Researcher: The target is a DUF1871 domain-containing protein from Bacteroidota, possibly just one domain of it: MNEELIEKVKQILTEWNPLGDYASEVEDLNNYETEAIDILFYLNKKSSVERINKVMVEIVSDAFGLLDDFEDTLQYAEKIKKSLNE

The starting binder is a nanobody, numbered sequentially rather than by an antibody scheme: QVQLVESGGGSVQAGGSLRLSCAASGTTSGIRTVGWFRQAPGKEREGVAALIIRFGSTYYADSVKGRFTVSLDNAKNTVYLQMNSLKPEDTALYYCAARVLTPVSPDVKRTTEYWGQGTQVTVSA

Predicted complex (target, then binder):
Amino acid sequence: MNEELIEKVKQILTEWNPLGDYASEVEDLNNYETEAIDILFYLNKKSSVERINKVMVEIVSDAFGLLDDFEDTLQYAEKIKKSLNE
Amino acid sequence: QVQLVESGGGSVQAGGSLRLSCAASGTTSGIRTVGWFRQAPGKEREGVAALIIRFGSTYYADSVKGRFTVSLDNAKNTVYLQMNSLKPEDTALYYCAARVLTPVSPDVKRTTEYWGQGTQVTVSA
């Protein structure tokens, strides 16, 4: 797994911050590192923005037991797409 | 606590098929995701397939797409990995893993991961 790519996705997930204020209650969240690694496992350079968004939302909502009704997530999937092609 | 027991491993010639099983027991109501992983000698453990139960979504590593299928039998709390068109490079110790949602504070939950002991798959040329 590419460590530089993991750090980029951690930054994107932290920018999104799906846990909001509750993020501080998760011990060892480490900028969503576990979720970043899981998301990247299912992606490659050919992954569409739509697929990236689906993977991102499903993995994060499942990791924390959240509803999958997040708003405006496509912008973060687009950033992940850009990172995959760098 | 969740216990996972893999079975169905063995030796097969290239082109053959095997079906791995992962039987879950214990507190299984909180299982959210089940995945298959493998580790070949001298290599890092890699993901093979995953099933996200809530969404019914399946995911596969590129190297196994079209050949492997993950599925769930809810009645038996058992997850399967059907492996078709096996190749020598599929030789590895195969593990199942489950992610279980647990509270980490009054307002926040997070999954934790449980692993089986693994089952060996050997594919000869």

What is the site like?

Modeller: It is largely helical and acidic. The target presents Glu25, Glu35, Asp38, Glu58 and Asp62 among aromatic and aliphatic residues such as Tyr22, Tyr42, Val55, Ile59 and Phe64. All structures and binding outcomes here are computed, not measured.

Researcher: The first trial puts phenylalanine in place of the binder's Ile52, in CDR2. Is that a predicted upgrade or downgrade?

Modeller: An upgrade, and it becomes the incumbent. Isoleucine rests against target Asp62, whereas the ring reaches Tyr42, Glu58 and Ile59, probably a better setting for a hydrophobic group. Nearby, binder Arg54 trades its salt bridge with target Asp68 for one with Asp62, which binder Arg32 gives up.

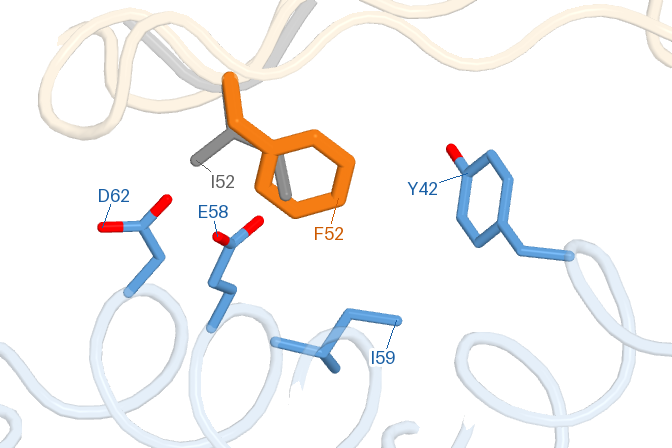
Phenylalanine (new, orange) in place of Ile52 (old, gray), with target Tyr42, Glu58, Ile59 and Asp62 in blue. Here and below, any dashes link polar atoms that lie close in one sampled model; the text counts only contacts that most of the models share.

Researcher: Next, leucine in place of Ala50 in CDR2, with valine in place of Leu101 in CDR3. What is the predicted effect on binding?

Modeller: Decline, and a steep one. Ala50 lies against target Tyr42, and Leu101 against Phe64 and Gly65, but the variant cannot be placed reliably. Crowding at 50 or lost reach at 101 could be responsible.

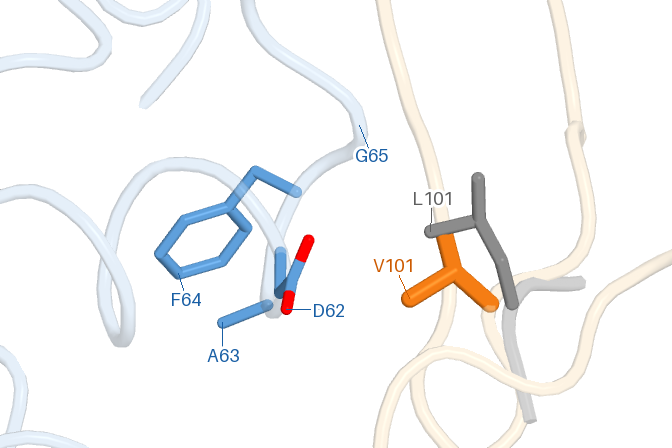
Valine in place of Leu101, laid onto the earlier pose, with target Asp62, Ala63, Phe64 and Gly65.

Researcher: Can threonine in place of Val108, in CDR3, out-bind the incumbent in the predictions?

Modeller: No, it falls far short. Threonine hydrogen-bonds to target Glu25 but gives up valine's packing against Tyr22 and Glu25. In this design, that nonpolar contact seems worth more than the bond.

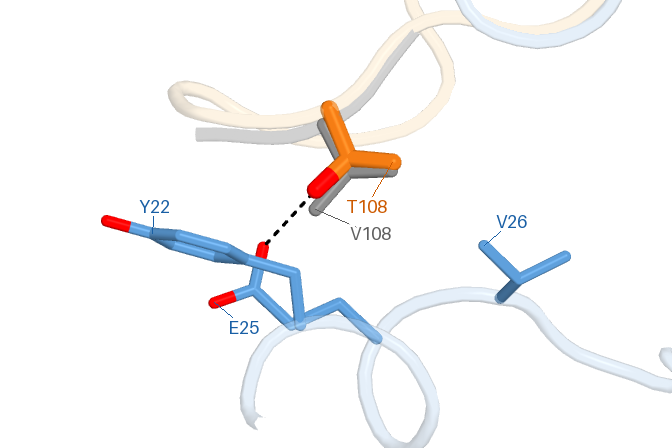
Threonine in place of Val108, with target Tyr22, Glu25 and Val26.

Researcher: If a variant with arginine in place of Lys109, in CDR3, were built, would it be expected to beat the incumbent?

Modeller: Probably not; they'd be even. Lysine only grazes target Ala63 and Phe64. Arginine hydrogen-bonds to the backbone of Gly65, for no evident benefit, so lysine stays.

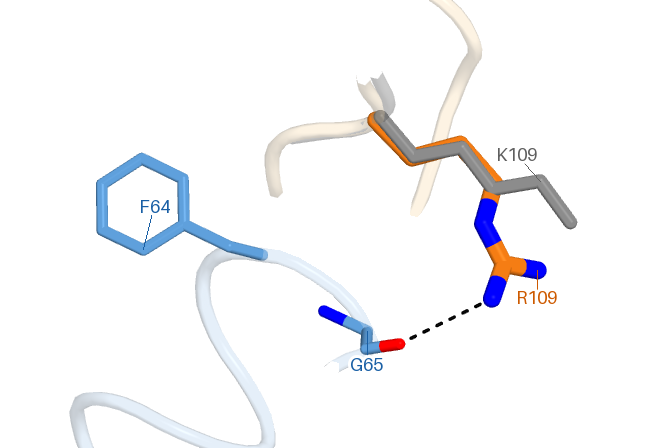
Arginine in place of Lys109, with target Phe64 and Gly65.

Researcher: Take lysine in place of Arg99 and asparagine in place of Asp107, both in CDR3. Upgrade or downgrade for modelled binding?

Modeller: An upgrade, and both edits carry forward. Lysine keeps arginine's salt bridge to target Asp38. Asp107 holds a negative charge near target Glu25, while neutral asparagine hydrogen-bonds to it through side chain and backbone and still touches Tyr22. Relieved repulsion is plausible, though the paired edits share the credit.

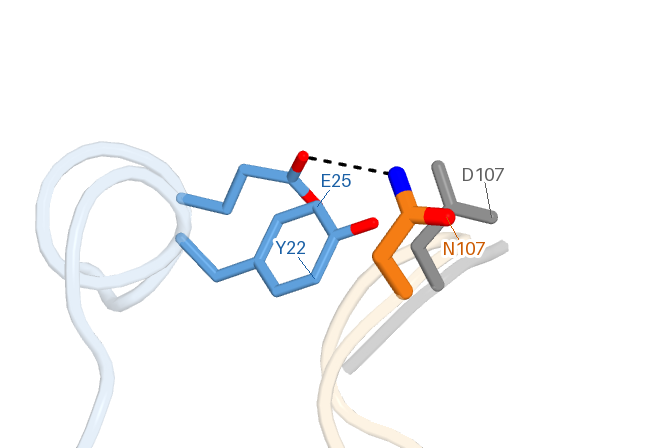
Asparagine in place of Asp107, with target Tyr22 and Glu25.

Researcher: Give me a verdict on the predicted effect of tryptophan in place of Phe52.

Modeller: Decline. The larger ring keeps target Tyr42 and Ile59 but exchanges Glu58 for Asp62. Binder Tyr59 also loses its contact with Val55 and hydrogen bond to Glu58, suggesting that the bulk disturbs a neighbour.

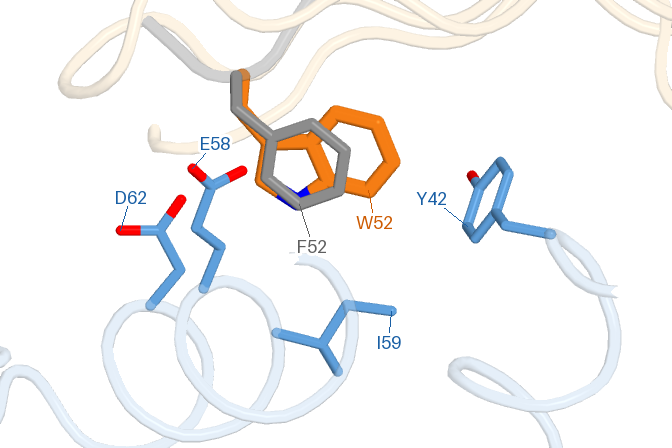
Tryptophan in place of Phe52, with target Tyr42, Glu58, Ile59 and Asp62.

Researcher: Is methionine in place of Leu101 predicted to out-bind the incumbent?

Modeller: No, it trails by a long way. Both side chains meet target Phe64 and Gly65, so the contacts don't explain it. Perhaps branched leucine fits more snugly than flexible methionine.

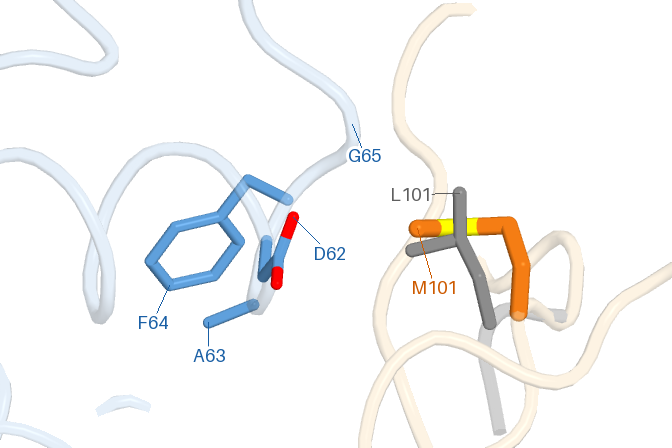
Methionine in place of Leu101, with target Asp62, Ala63, Phe64 and Gly65.

Researcher: Suppose arginine in place of Thr33, in CDR1, were built. Would you expect it to bind better?

Modeller: Most likely, yes; it is the new incumbent. Threonine only skims target Tyr42 and Asp62. The long, positive arginine forms a salt bridge with Asp38 and a hydrogen bond to Tyr42. These apparently outweigh the loss of binder Tyr59's bond to Glu58 and binder Phe55's contact with Ser61.

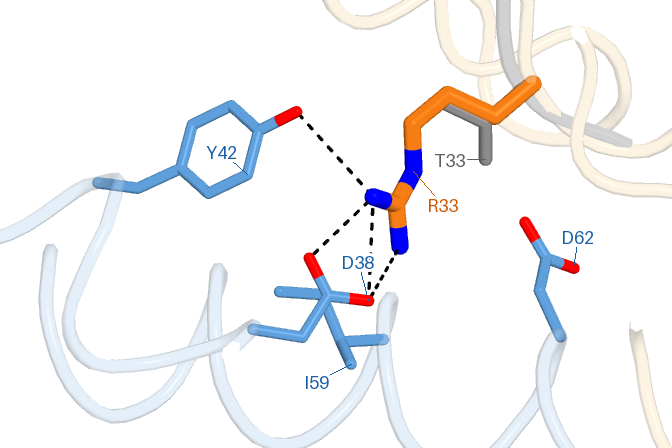
Arginine in place of Thr33, with target Asp38, Tyr42, Ile59 and Asp62.

Researcher: Is asparagine in place of Tyr59, in CDR2, a predicted upgrade or downgrade?

Modeller: A large downgrade. Tyrosine spans target Tyr42, Arg51 and Val55, while asparagine reaches only Tyr42. Binder Phe52 also loses Glu58. A short polar group seems unable to cover this broad patch.

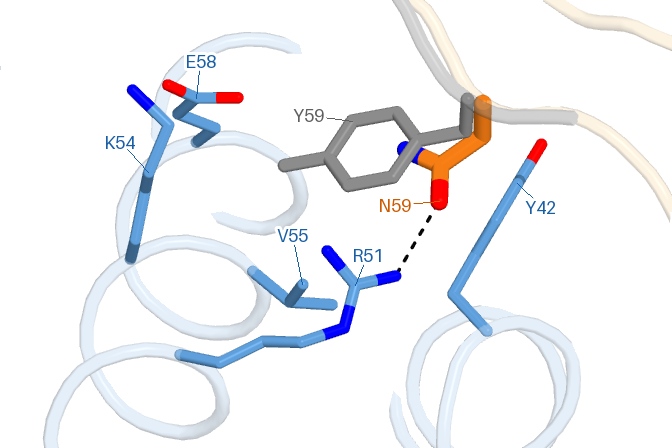
Asparagine in place of Tyr59, with target Tyr42, Arg51, Val55 and Glu58.

Researcher: Now combine threonine in place of Val108 with arginine in place of Lys109. The modelled effect on binding?

Modeller: None, so neither is kept. Threonine retains target Val26 but releases Tyr22 and Glu25, and binder Asn107 loses its backbone bond to Glu25. Arginine again finds the Gly65 backbone. The pair cannot show whether one edit offsets the other.

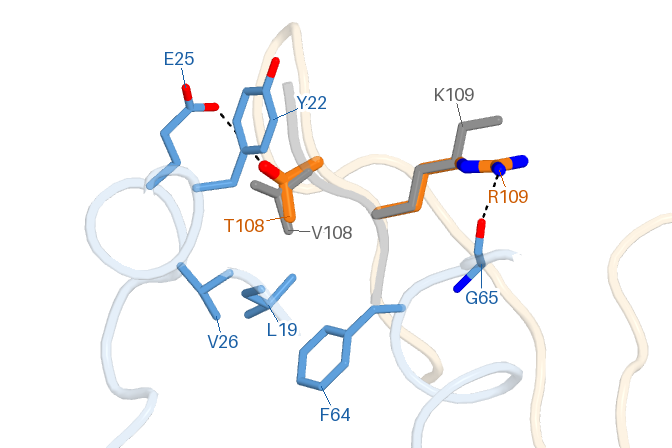
Threonine in place of Val108 and arginine in place of Lys109, with target Tyr22, Glu25, Val26, Phe64 and Gly65.

Researcher: Can leucine in place of Tyr59, with threonine in place of Arg110 in CDR3, win on predicted binding?

Modeller: No, it falls far short, and no trustworthy binding arrangement emerges. The edits remove both the tyrosine ring and an arginine that lies against target Val26 and Phe64 and pairs with Glu35. Either loss could matter.

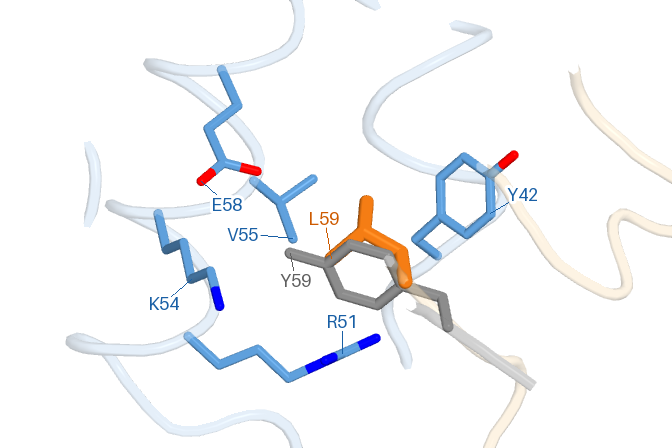
Leucine in place of Tyr59, with target Tyr42, Arg51, Val55 and Glu58.

Researcher: If built, would lysine in place of Tyr59 be expected to beat the incumbent?

Modeller: Probably not; it would fall far short. Lysine keeps target Tyr42 and Val55 and gains a salt bridge to Glu58, but loses Arg51. Binder Phe37 also leaves target Phe41, and Phe52 leaves Glu58. Complementary charge appears to be a poor substitute for the ring's broad face.

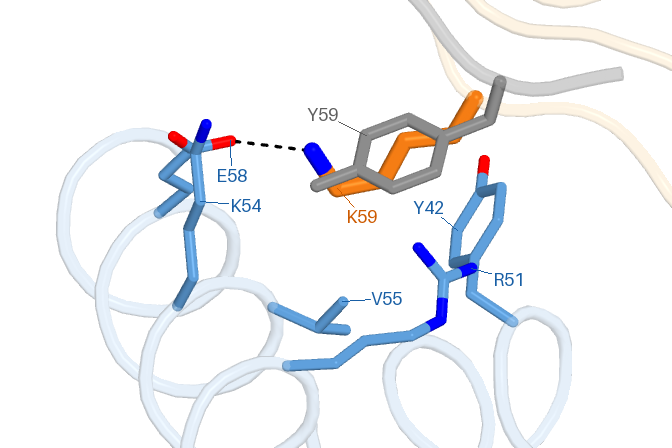
Lysine in place of Tyr59, with target Tyr42, Arg51, Val55 and Glu58.

Researcher: How about arginine in place of Lys99, with glycine in place of Asn107: predicted upgrade or downgrade?

Modeller: A downgrade. The salt bridge to target Asp38 survives, but glycine has no lasting contact with Tyr22 or Glu25, and binder Val108 loses Val26. That points toward 107, without isolating it, and suggests that being uncharged there is not enough.

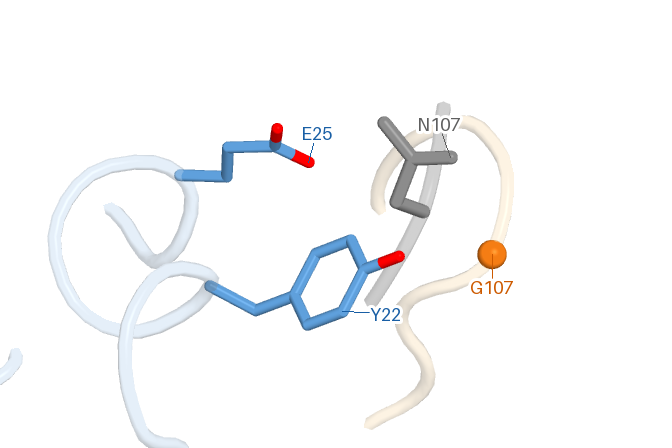
Glycine in place of Asn107, with target Tyr22 and Glu25.

Researcher: What is the prediction for arginine in place of Lys109, alone on this incumbent?

Modeller: Unchanged. Once more, lysine's glancing contact gives way to a hydrogen bond with the backbone of target Gly65. This position seems peripheral, accepting either basic residue.

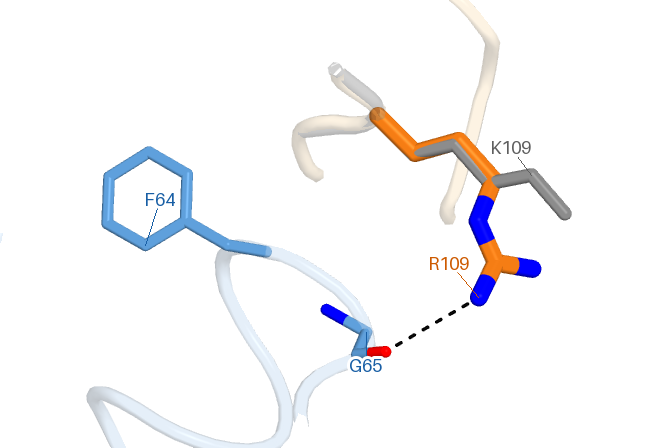
Arginine in place of Lys109, with target Phe64 and Gly65.

Researcher: And can threonine in place of Val108, alone, out-bind this incumbent in the model?

Modeller: No, it ties, so valine stays. Threonine keeps target Val26 and hydrogen-bonds to Glu25, while Tyr22 contact and binder Asn107's backbone bond are lost. The earlier heavy penalty is gone. Asn107 may now help secure this patch, though positions 33 and 99 have changed too.

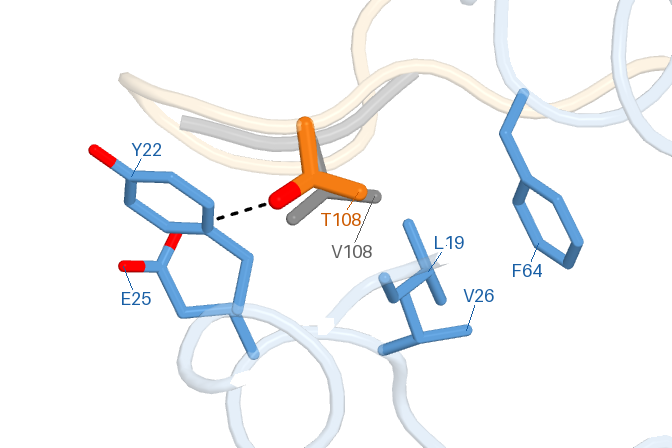
Threonine in place of Val108, with target Tyr22, Glu25, Val26 and Phe64.

Researcher: Imagine building lysine in place of Arg32, in CDR1, with arginine in place of Leu101. Would the expected binding be stronger?

Modeller: Probably not; it would be much weaker. Lysine preserves the contact with target Asp62, but arginine at 101 loses Phe64 and keeps only Gly65. Binder Tyr59 regains its bond to Glu58, while Asn107 loses its backbone bond to Glu25. Putting charge in a hydrophobic spot is the likelier cause, though the edits are not separated.

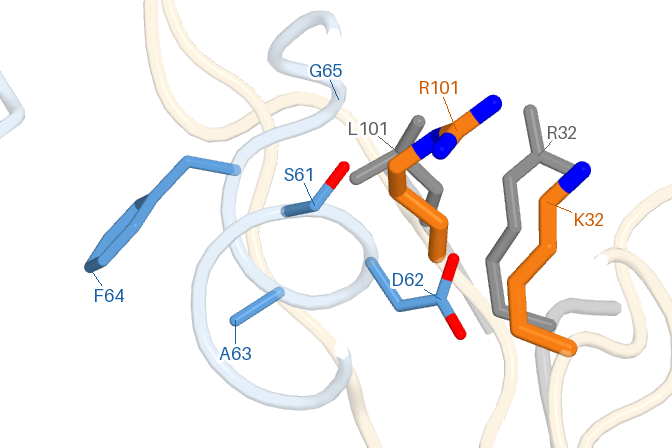
Arginine in place of Leu101 and lysine in place of Arg32, with target Asp62, Phe64 and Gly65.

Researcher: Consider leucine in place of Tyr59, with arginine in place of Thr111 in CDR3. Does the model see an upgrade or a downgrade?

Modeller: A large downgrade. The binder shifts, and leucine meets target Ile59 instead of Arg51. Arginine gains a salt bridge to Glu35 and contacts around Val26, Asp28 and Leu29, but threonine's backbone-to-backbone bond with Ala63 disappears. Binder Ala50 and Phe52 both leave target Tyr42. The new contacts apparently cannot make up for the disrupted fit, whichever edit causes it.

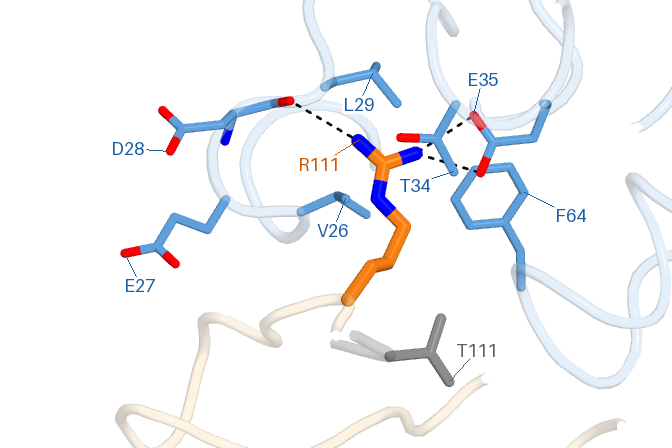
Arginine in place of Thr111, with the old binder laid onto the new pose, beside target Val26, Asp28, Leu29 and Glu35.

Researcher: What is predicted for methionine in place of Leu101 on this incumbent?

Modeller: Decline, though milder than before. Methionine keeps target Phe64 and Gly65 and adds Asp62. Binder Tyr59 regains its bond to Glu58, but Asn107 loses its backbone bond to Glu25. Shape may again matter more than extra reach.

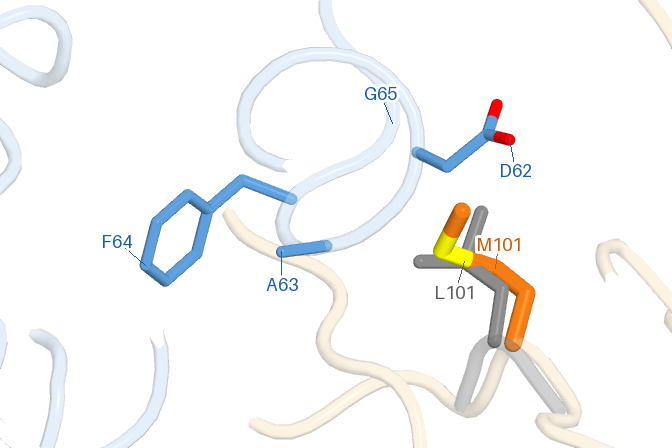
Methionine in place of Leu101, with target Asp62, Ala63, Phe64 and Gly65.

Researcher: Which design comes out best overall?

Modeller: The one carrying Arg33, Phe52, Lys99 and Asn107. It is predicted to bind far better than the start, and its interface is modelled with confidence: QVQLVESGGGSVQAGGSLRLSCAASGTTSGIRRVGWFRQAPGKEREGVAALFIRFGSTYYADSVKGRFTVSLDNAKNTVYLQMNSLKPEDTALYYCAAKVLTPVSPNVKRTTEYWGQGTQVTVSA

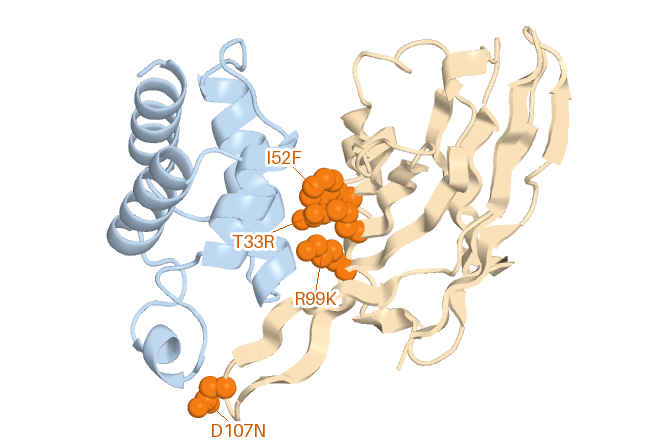
The final complex, with the target pale blue, the binder pale orange and side chains that differ from the start as orange spheres.

Researcher: So what does this target want from a binder?

Modeller: The predictions favor well-fitted hydrophobic groups with polar partners for the surrounding acids. Binder Phe52 and Tyr59 supply rings around target Tyr42, Val55 and Ile59, and Leu101 supplies a branched chain against Phe64. Positive side chains suit binder positions 33 and 99, facing target Asp38. The retained Arg54 and Arg110 pair with target Asp62 and Glu35, and Thr111 bonds to the Ala63 backbone. Beside target Glu25, the favored design has a neutral hydrogen-bond donor at 107 and valine at 108, although it tolerates threonine there. Position 109 takes lysine or arginine equally.

The predictions argue against enlarging 52 to tryptophan, removing the ring at 59 or replacing leucine at 101, and more tentatively against an acid or glycine at 107. They also warn against trading established packing for a new salt bridge or hydrogen bond.